# Mutating a minibinder against a bacterial GAF domain-containing protein

The target was a bacterial GAF domain-containing protein.

Target sequence: MKKTEALKQMNRQLESLIAGEKNTIANLSNAAALLAHQLPDVSWAGFYLYDRQADHLVLGPFQGKPACIRIPNGKGVCGAAFAKKETLIVGDVHTFKGHIACDADSNAEIVIPLEKDGIYFGVLDIDSTTHHRFDQVDQLYLEDFVRILIENIDVLSVIEVY

Starting binder sequence: HEYTDEELAVLDAFEIHGLDGTSFGKAIRAAMRRDSPATRELVRLVLEFFLNPARAPAVLPQIEQRLAELADEEDD

A model of the two together, with the target as the first chain:
């Protein structure tokens, strides 16, 4: 199967999986599991959710090894993507200024901000032990993955918990 | 002609953004039927256009230039 078709199929699976489900924790948990099981060469997939009072990203649902619980806004790849409000693709995390090494075996990373109705409330973070694992093709379909996911999220429920 | 991953991503980007029926989408699809180095550069530019909105105003004229170059090659 071509890479693009596999990514499209994963996004169709997500749409079916979350259809009619309104529980944010359940949807984020299943989304992380879907990413970890469907994407080749992924060592970690999960979410960080923004705590406005502490000005940190806080660990949400994920698949992979235990991770950093809190990432300051603007720090690391996750904090930088959130602060810049844009997707970051890092081919080698060890060359990224300000990198926070939660897993020494992680080498490549893509981080996509979570936004609904102008409100940025977290990030999707995906890591690989393979350098340069993520590219613009991955970015296209993973941003569409996030769009599909966010349609079923009540952002106020996320903001009020964090 | 078998499309690369990048070419397939461009086609899907037009669908995701609802632009596949526009004159722009049709022009890009027509240009992609050619297997040439100019087509490869066009594909990269179009993908950048969709993925980097801040750069889109700078990238769009380059896309238009590559389309014009490909049209001239077809006429020759």
């Amino acid at each position: 199967m071509k890479k693009t078709e596999a990514l499209k199929q994963m996004n169709r699976q997500l749409e079916s999986l979350i259809a009619g489900e309104k529980n944010t924790i359940a949807n984020l948990s299943n989304a992380a599991a879907l990413l970890a099981h469907q994407l080749p060469d992924v060592s970690w997939a999960g979410f960080y959710l923004y705590d406005r009072q502490a000005d940190h990203l806080v660990l949400g649902p994920f698949q992979g090894k235990p991770a950093c619980i809190r990432i300051p806004n603007g720090k690391g790849v996750c904090g930088a993507a959130f602060a810049k409000k844009e997707t970051l693709i890092v081919g080698d995390v060890h060359t990224f200024k300000g990198h926070i090494a939660c897993d020494a075996d992680s080498n490549a990373e893509i981080v996509i901000p979570l936004e609904k109705d102008g409100i940025y409330f977290g990030v999707l973070d995906i890591d690989s032990t393979t350098h340069h694992r993520f590219d613009q093709v991955d970015q296209l379909y993973l941003e569409d993955f996030v769009r599909i996911l966010i349609e079923n999220i009540d952002v106020l429920s996320v903001i009020e918990v964090y | 002609h078998e499309y690369t991953d990048e070419e397939l991503a461009v086609l899907d980007a037009f669908e995701i953004h609802g632009l596949d029926g526009t004159s722009f989408g049709k022009a890009i699809r027509a240009a992609m039927r050619r297997d040439s180095p100019a087509t490869r550069e066009l594909v990269r530019l179009v993908l950048e256009f969709f993925l980097n909105p801040a750069r889109a105003p700078a990238v769009l004229p380059q896309i238009e230039q590559r389309l014009a170059e490909l049209a001239d090659e077809e006429d020759d």

All structures and outcomes here were predicted by a model, and none was measured experimentally.

## Helices 1 and 3 of the binder

The first variant put Tyr3Met+Asp5Glu+Glu6Asp+Leu8Ile into the starting design, the initial template. Binder Tyr3 had a backbone hydrogen bond to target Lys2, while Asp5 touched target Thr4, Glu6 target Val137, and Leu8 target Lys2 and Thr4. Predicted binding was far weaker. The binder could not be placed reliably, and no single mutation could be blamed.

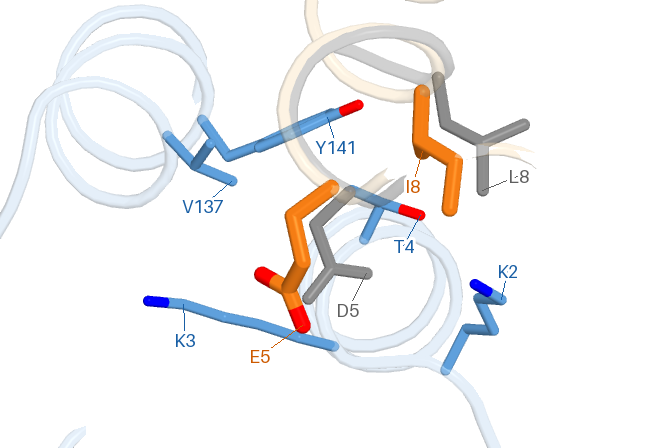
Asp5Glu and Leu8Ile overlaid near target Lys2 and Thr4, with old side chains gray, new ones orange and target residues blue. Throughout, dashed lines are the polar contacts of just the one model drawn; a bond that most other predictions lack is treated as absent in the text.

Asp12Leu replaced a binder residue that lay against target Lys8 and Tyr141, forming a salt bridge with the first and a hydrogen bond with the second. The modelled interface deteriorated sharply, leaving no dependable pose. Leucine can form neither bond, which suggests that the carboxylate was an anchor.

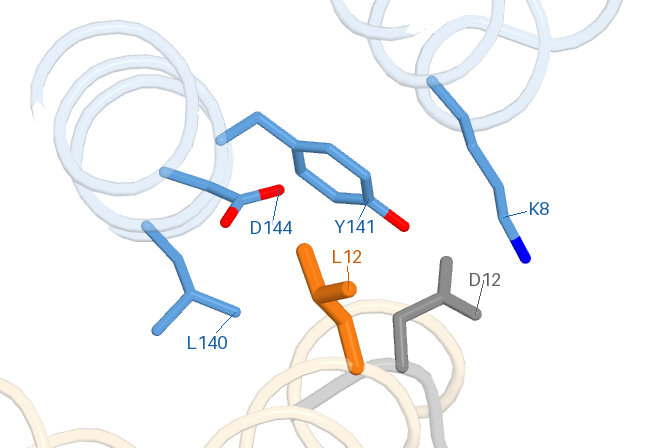
Asp12Leu beside target Lys8 and Tyr141.

Glu6Asn+Leu47Phe+Glu48Pro+Leu51Met reached into helix 3. Binder Glu6 had touched target Val137, Leu47 and Glu48 met target Gln136 through packing and a hydrogen bond respectively, and Leu51 covered target Gln136, Gln139 and Leu140. The variant ranked far worse, with its position uncertain. Proline lacks a backbone amide hydrogen and may have disturbed the helix.

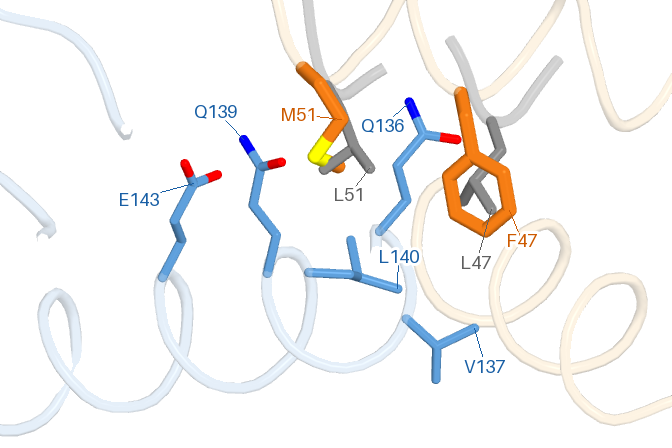
Leu51Met and Leu47Phe near target Gln136, Gln139 and Leu140.

Glu6Gln+Ala9Leu+Leu47Gln+Glu48Leu altered two binder residues resting on target Val137 (Glu6 and Ala9) and two meeting target Gln136 (Leu47 and Glu48). Computed binding went down steeply, and no clear pose emerged. Crowding at position 9 or loss of the Glu48 hydrogen bond could have contributed.

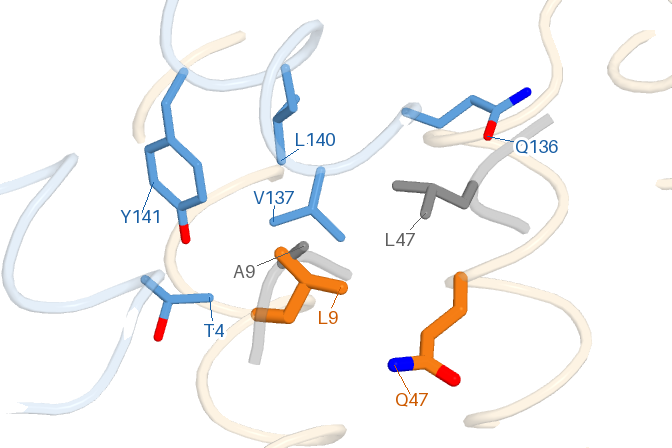
Ala9Leu and Leu47Gln near target Gln136 and Val137.

Leu47Lys changed only the binder leucine lying against target Gln136. It came out far behind in the prediction, without a trustworthy placement. A charged group is costly to bury, so this site probably needed nonpolar packing, even beside a polar target residue.

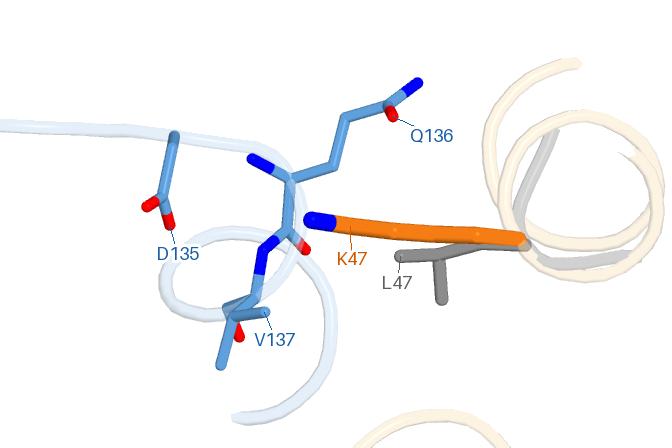
Leu47Lys overlaid near target Gln136 and Val137.

Val43Ala trimmed a helix 3 residue with no consistent target contact. The design ranked better and became the template. Ala43 made no lasting contact either, so the interface did not explain the gain, although alanine's greater preference for helices may have helped.

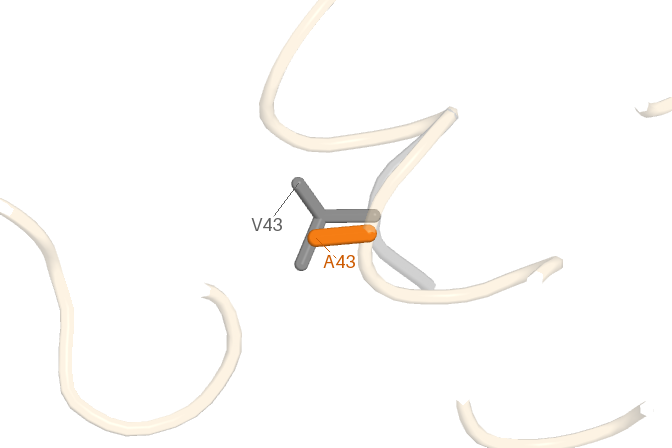
Val43Ala, with no target residue close enough to draw.

## The binder's N-terminus and the neighboring helical face

In Tyr3Leu+Arg40Val+Asn52Gln+Gln65Ala, only binder Tyr3 had held a steady contact, its backbone hydrogen bond to target Lys2. Predicted binding was much weaker. Leu3 kept that bond and the other three still stayed off the target, but the binder shifted and its Glu48 lost the hydrogen bond to target Gln136. The effect was probably indirect.

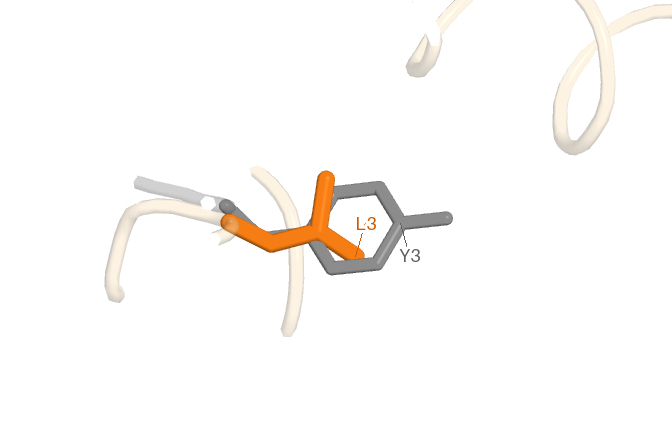
Tyr3Leu, shown without target residues.

Next came Glu2Leu+Asp12Asn+Ala13Pro+Leu51Phe. In the template, binder Glu2 formed a salt bridge with target Lys2, Asp12 bonded to target Lys8 and Tyr141, and Ala13 and Leu51 both touched target Leu140. The variant ranked far worse and had no credible pose. Removing two salt bridges and putting proline inside helix 1 were both plausible causes.

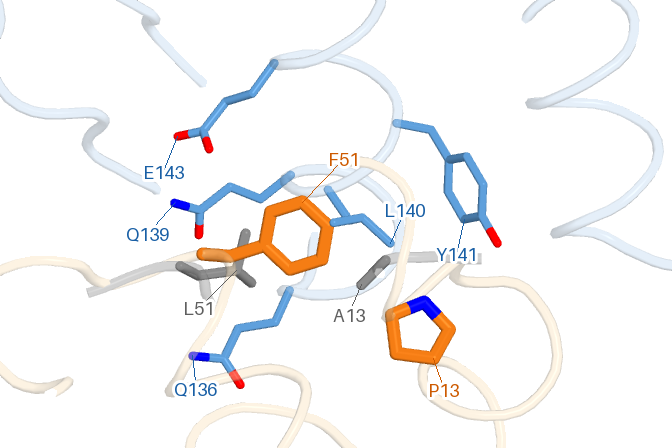
Leu51Phe and Ala13Pro overlaid near target Gln139 and Leu140.

Asp12Tyr+Ala13Met+Glu48Met+Leu51His replaced the binder's partners for target Lys8 and Tyr141 (Asp12), Leu140 (Ala13 and Leu51) and Gln136 (Glu48 and Leu51). Computed binding fell a long way, and the model could not settle on a placement. Losing the Asp12 carboxylate may have been enough, given the earlier leucine result.

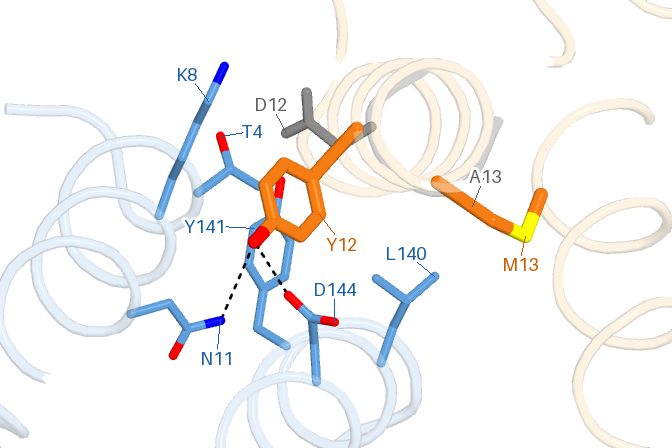
Asp12Tyr and Ala13Met near target Lys8, Leu140 and Tyr141.

Tyr3Leu+Leu8Glu+Ile16Met+Ala54Ser followed. Binder Tyr3 had its backbone bond to target Lys2, Leu8 rested on target Lys2 and Thr4, Ile16 on target Leu140 and Asp144, and Ala54 had no regular partner. The modelled interface improved, making this the template.

Binder Glu8 formed a salt bridge with target Lys2 and a hydrogen bond with target Thr4, despite the like charge of target Glu5 nearby. Binder Met16 added packing on target Tyr141, Leu3 kept the backbone bond, and Ser54 remained unpaired. Binder Glu6 regained contact with target Val137, while Glu2 lost its salt bridge. An acid plausibly suited the polar patch better than leucine, and flexible methionine could reach further, but neither was tested alone.

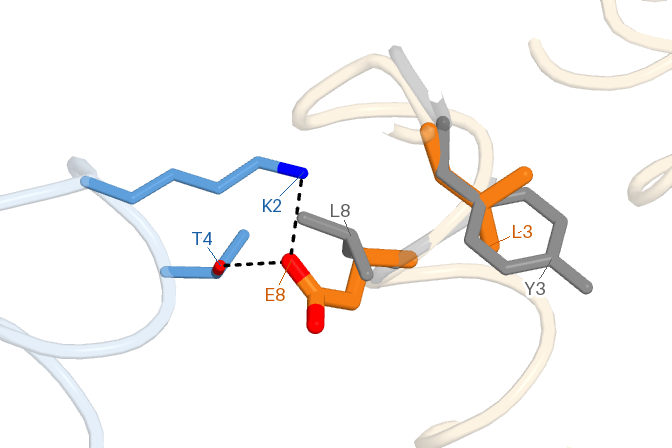
Leu8Glu and Tyr3Leu beside target Lys2 and Thr4.

Ala9Leu+Asp12Glu+Arg44Leu+Glu48Leu was built on that design. Binder Ala9 sat against target Val137 and Tyr141, Asp12 bonded to target Lys8 and Tyr141, Arg44 grazed target Gln136, and Glu48 hydrogen-bonded to it. The prediction put this variant far behind, with no reliable pose. Keeping a negative charge at position 12 was not sufficient, perhaps because glutamate was too long or the new leucines fitted poorly.

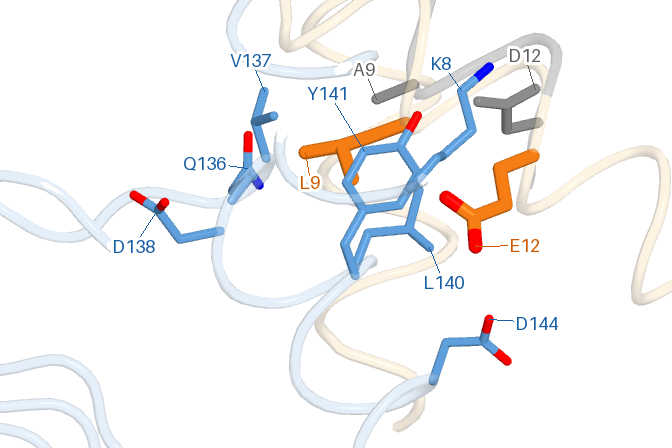
Ala9Leu and Asp12Glu overlaid near target Lys8, Val137 and Tyr141.

## The rim of the interface and the binder's scaffold

Thr4Ala+Ile28Val+Arg44Asn+Phe50Val made four binder side chains smaller. Thr4 had only brushed target Lys2 and Arg44 target Gln136, while the others had no steady target contact. Predicted binding was stronger, and this became the template.

The mutated positions stayed just as peripheral, but binder Asn52 gained a hydrogen bond to target Gln139 and binder Ser54 one to target Glu86. Binder Asp12 lost its packing on target Lys8 but kept the salt bridge. The smaller residues may together have let the end of helix 3 and the start of helix 4 settle against the target.

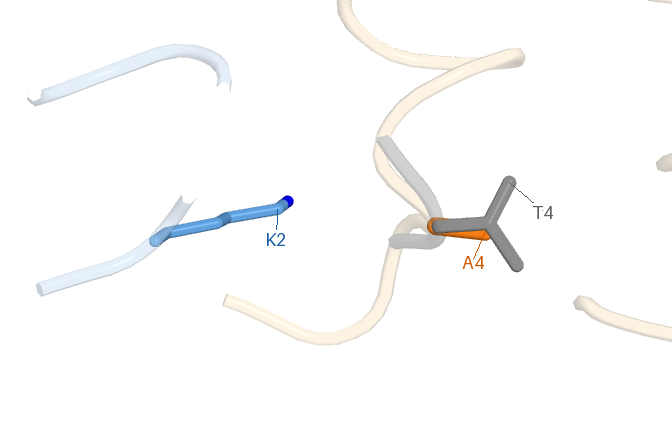
Thr4Ala near target Lys2.

In Ala4Ser+Asn52His+Ala68Arg+Asp72Val, binder Ala4 had skimmed target Lys2, Asn52 had bonded to target Gln139, and the two helix 4 residues had no regular partners. Computed binding went down. His52 kept the bond, and binder Asn44 gained a backbone hydrogen bond to target Gln136. However, binder Glu48 and Ser54 lost their bonds to target Gln136 and Glu86, which probably outweighed that gain.

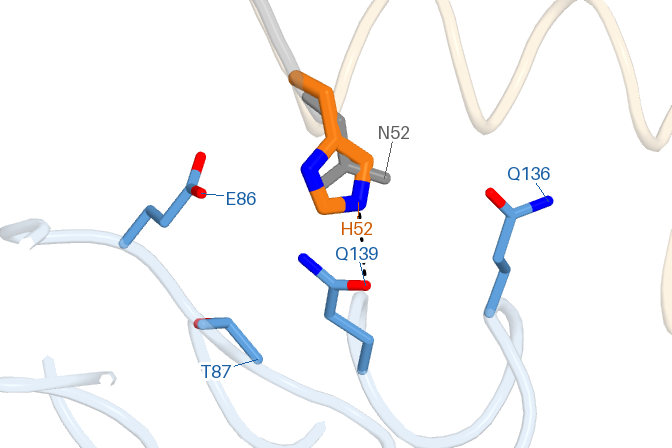
Asn52His near target Glu86, Gln136 and Gln139.

Leu3His+Leu47Phe+Glu48Arg+Leu51Phe changed the binder residue whose backbone bonded to target Lys2, along with three contacting target Gln136. The modelled interface deteriorated greatly. Both phenylalanines kept the leucines' partners, but His3 and Arg48 made no stable contacts. Binder Asp5 also left target Lys2, and the bonds from binder Asn52 and Ser54 disappeared. The bulky rings may have held the polar groups away from the target.

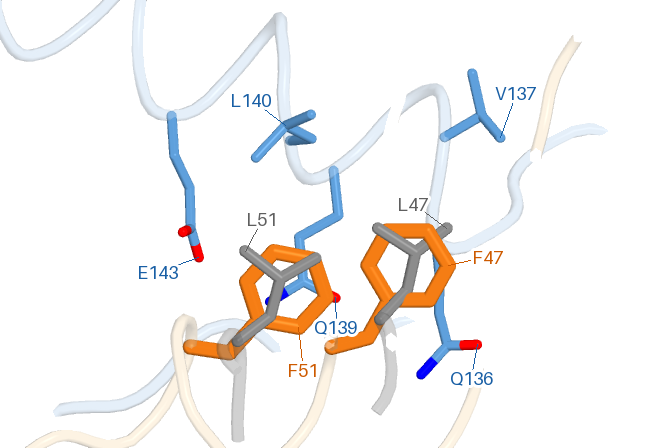
Leu51Phe and Leu47Phe near target Gln136, Gln139 and Leu140.

Ala27Ser altered a helix 2 residue with no steady target contact. The ranking was essentially unchanged, and the template was kept. Ser27 also stayed off the target, and added packing between binder Glu48 and target Gln136 brought no evident benefit.

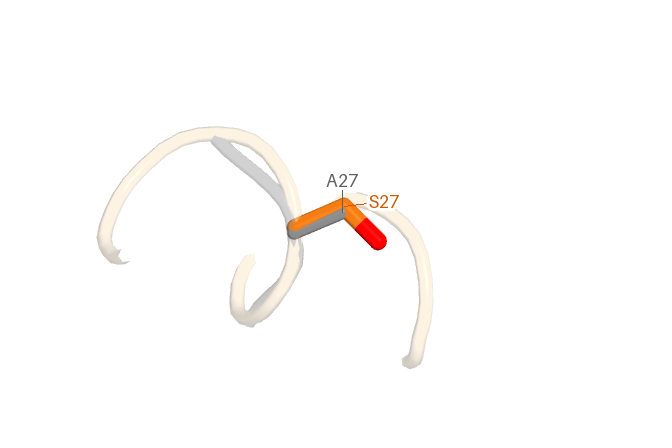
Ala27Ser, with no target residue nearby.

Ala68Arg, at a helix 4 position away from the target, was then tried alone. Predicted binding stayed about level, so it was not adopted. Arg68 found no target partner, and the earlier decline in the variant containing it probably came from the accompanying mutations.

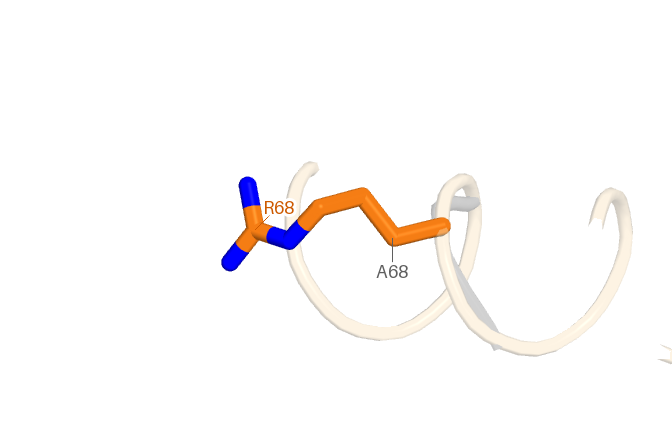
Ala68Arg, with no target residue in view.

## Helix 1 contacts and the binder's outlying positions

Asp5Glu+Ala9Ile+Ala13Asn+Leu47Lys replaced binder residues that touched target Lys2, Lys3 and Thr4 (Asp5), Val137 and Tyr141 (Ala9), Leu140 (Ala13) and Gln136 (Leu47). It ranked far worse, and its placement was unresolved. Leu47Lys had been damaging alone, so this said little about the other three.

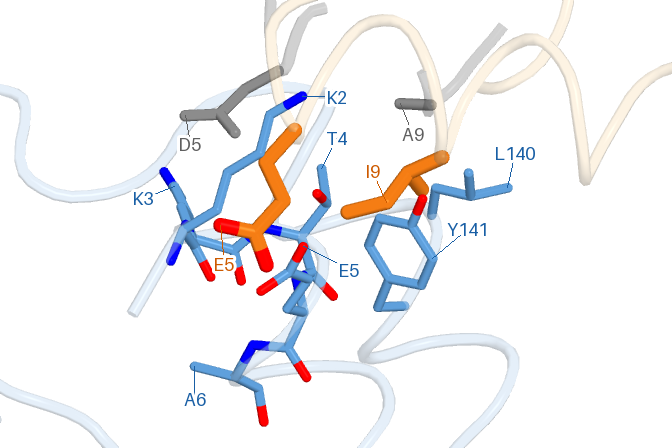
Asp5Glu and Ala9Ile overlaid near target Lys2, Thr4 and Tyr141.

Arg34Ile changed a binder loop residue that had no lasting target contact. The variant came out behind in the prediction. Ile34 had none either, so contacts offered no explanation. A branched, nonpolar residue may have suited the loop poorly.

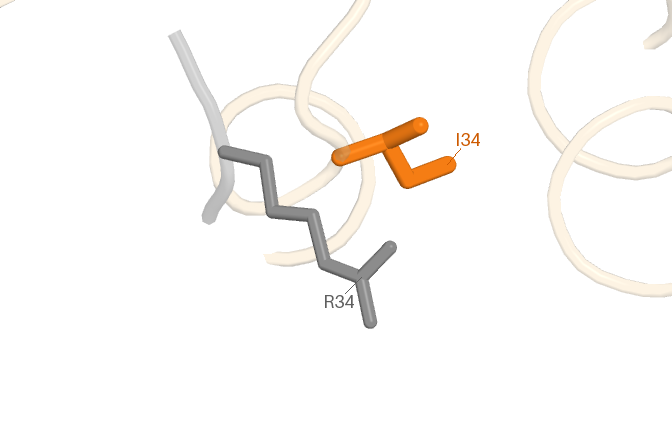
Arg34Ile in overlay, with no target residue close by.

Asp5Glu+Ala9Asp+Ala13Ile+Ser54Thr altered the binder's contacts with target Lys2, Lys3 and Thr4 (Asp5), Val137 and Tyr141 (Ala9), Leu140 (Ala13) and Glu86 (Ser54). Computed binding dropped sharply, and no convincing pose remained. A charge against target Val137 and extra bulk against Leu140 were plausible, though unseparated, causes.

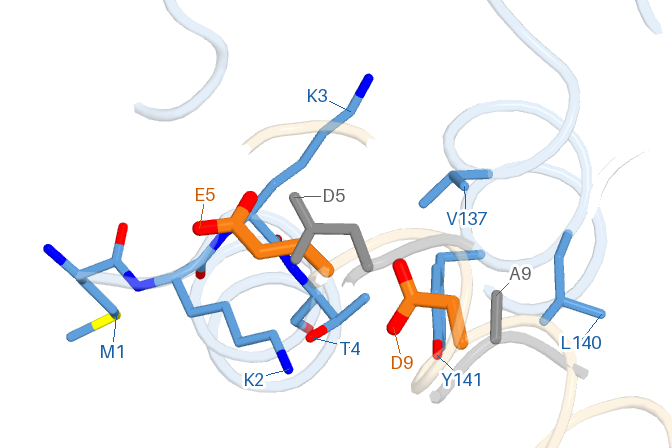
Asp5Glu and Ala9Asp overlaid near target Thr4, Val137 and Tyr141.

## The whole interface

The best design carried Tyr3Leu+Thr4Ala+Leu8Glu+Ile16Met+Ile28Val+Val43Ala+Arg44Asn+Phe50Val+Ala54Ser. It ranked far better than the start, and its interface was predicted with confidence.

Final binder sequence: HELADEEEAVLDAFEMHGLDGTSFGKAVRAAMRRDSPATRELANLVLEFVLNPSRAPAVLPQIEQRLAELADEEDD

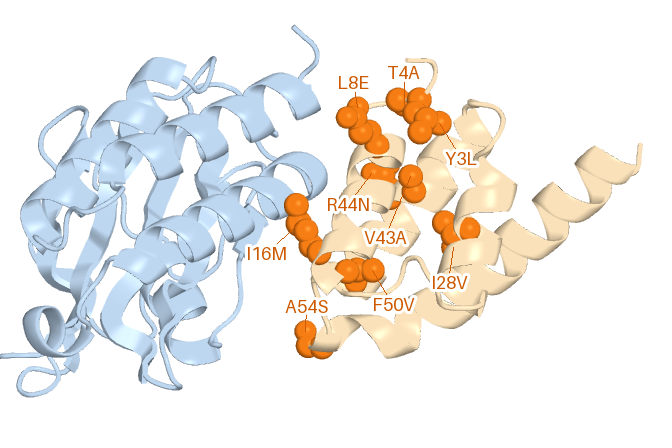
The final complex, with the target pale blue, the binder pale orange and side chains that differ from the start as orange spheres.

The predictions favored acidic binder residues facing the target's lysine-rich N-terminus. Asp12, bonded to target Lys8 and Tyr141, had the most direct support. Glu8 paired with target Lys2, Lys8 and Thr4, alongside binder Asp5 and the backbone of residue 3.

Over target Val137, Leu140 and Tyr141, they favored small alanines at binder positions 9 and 13 and a flexible nonpolar methionine at 16. Binder Leu47 and Leu51 packed around target Gln136, edged by hydrogen bonds from binder Glu48, Asn52 and Ser54 to target Gln136, Gln139 and Glu86 respectively. Smaller residues just outside the interface, notably binder Ala43, were also favored.

In the binder, the predictions argued most directly against leucine at 12, lysine at 47 and isoleucine at 34. Larger or charged residues at 9 and 13, aromatics at 47 and 51, replacements for Glu48 and prolines within helices also looked best avoided, although these were only tested in combination.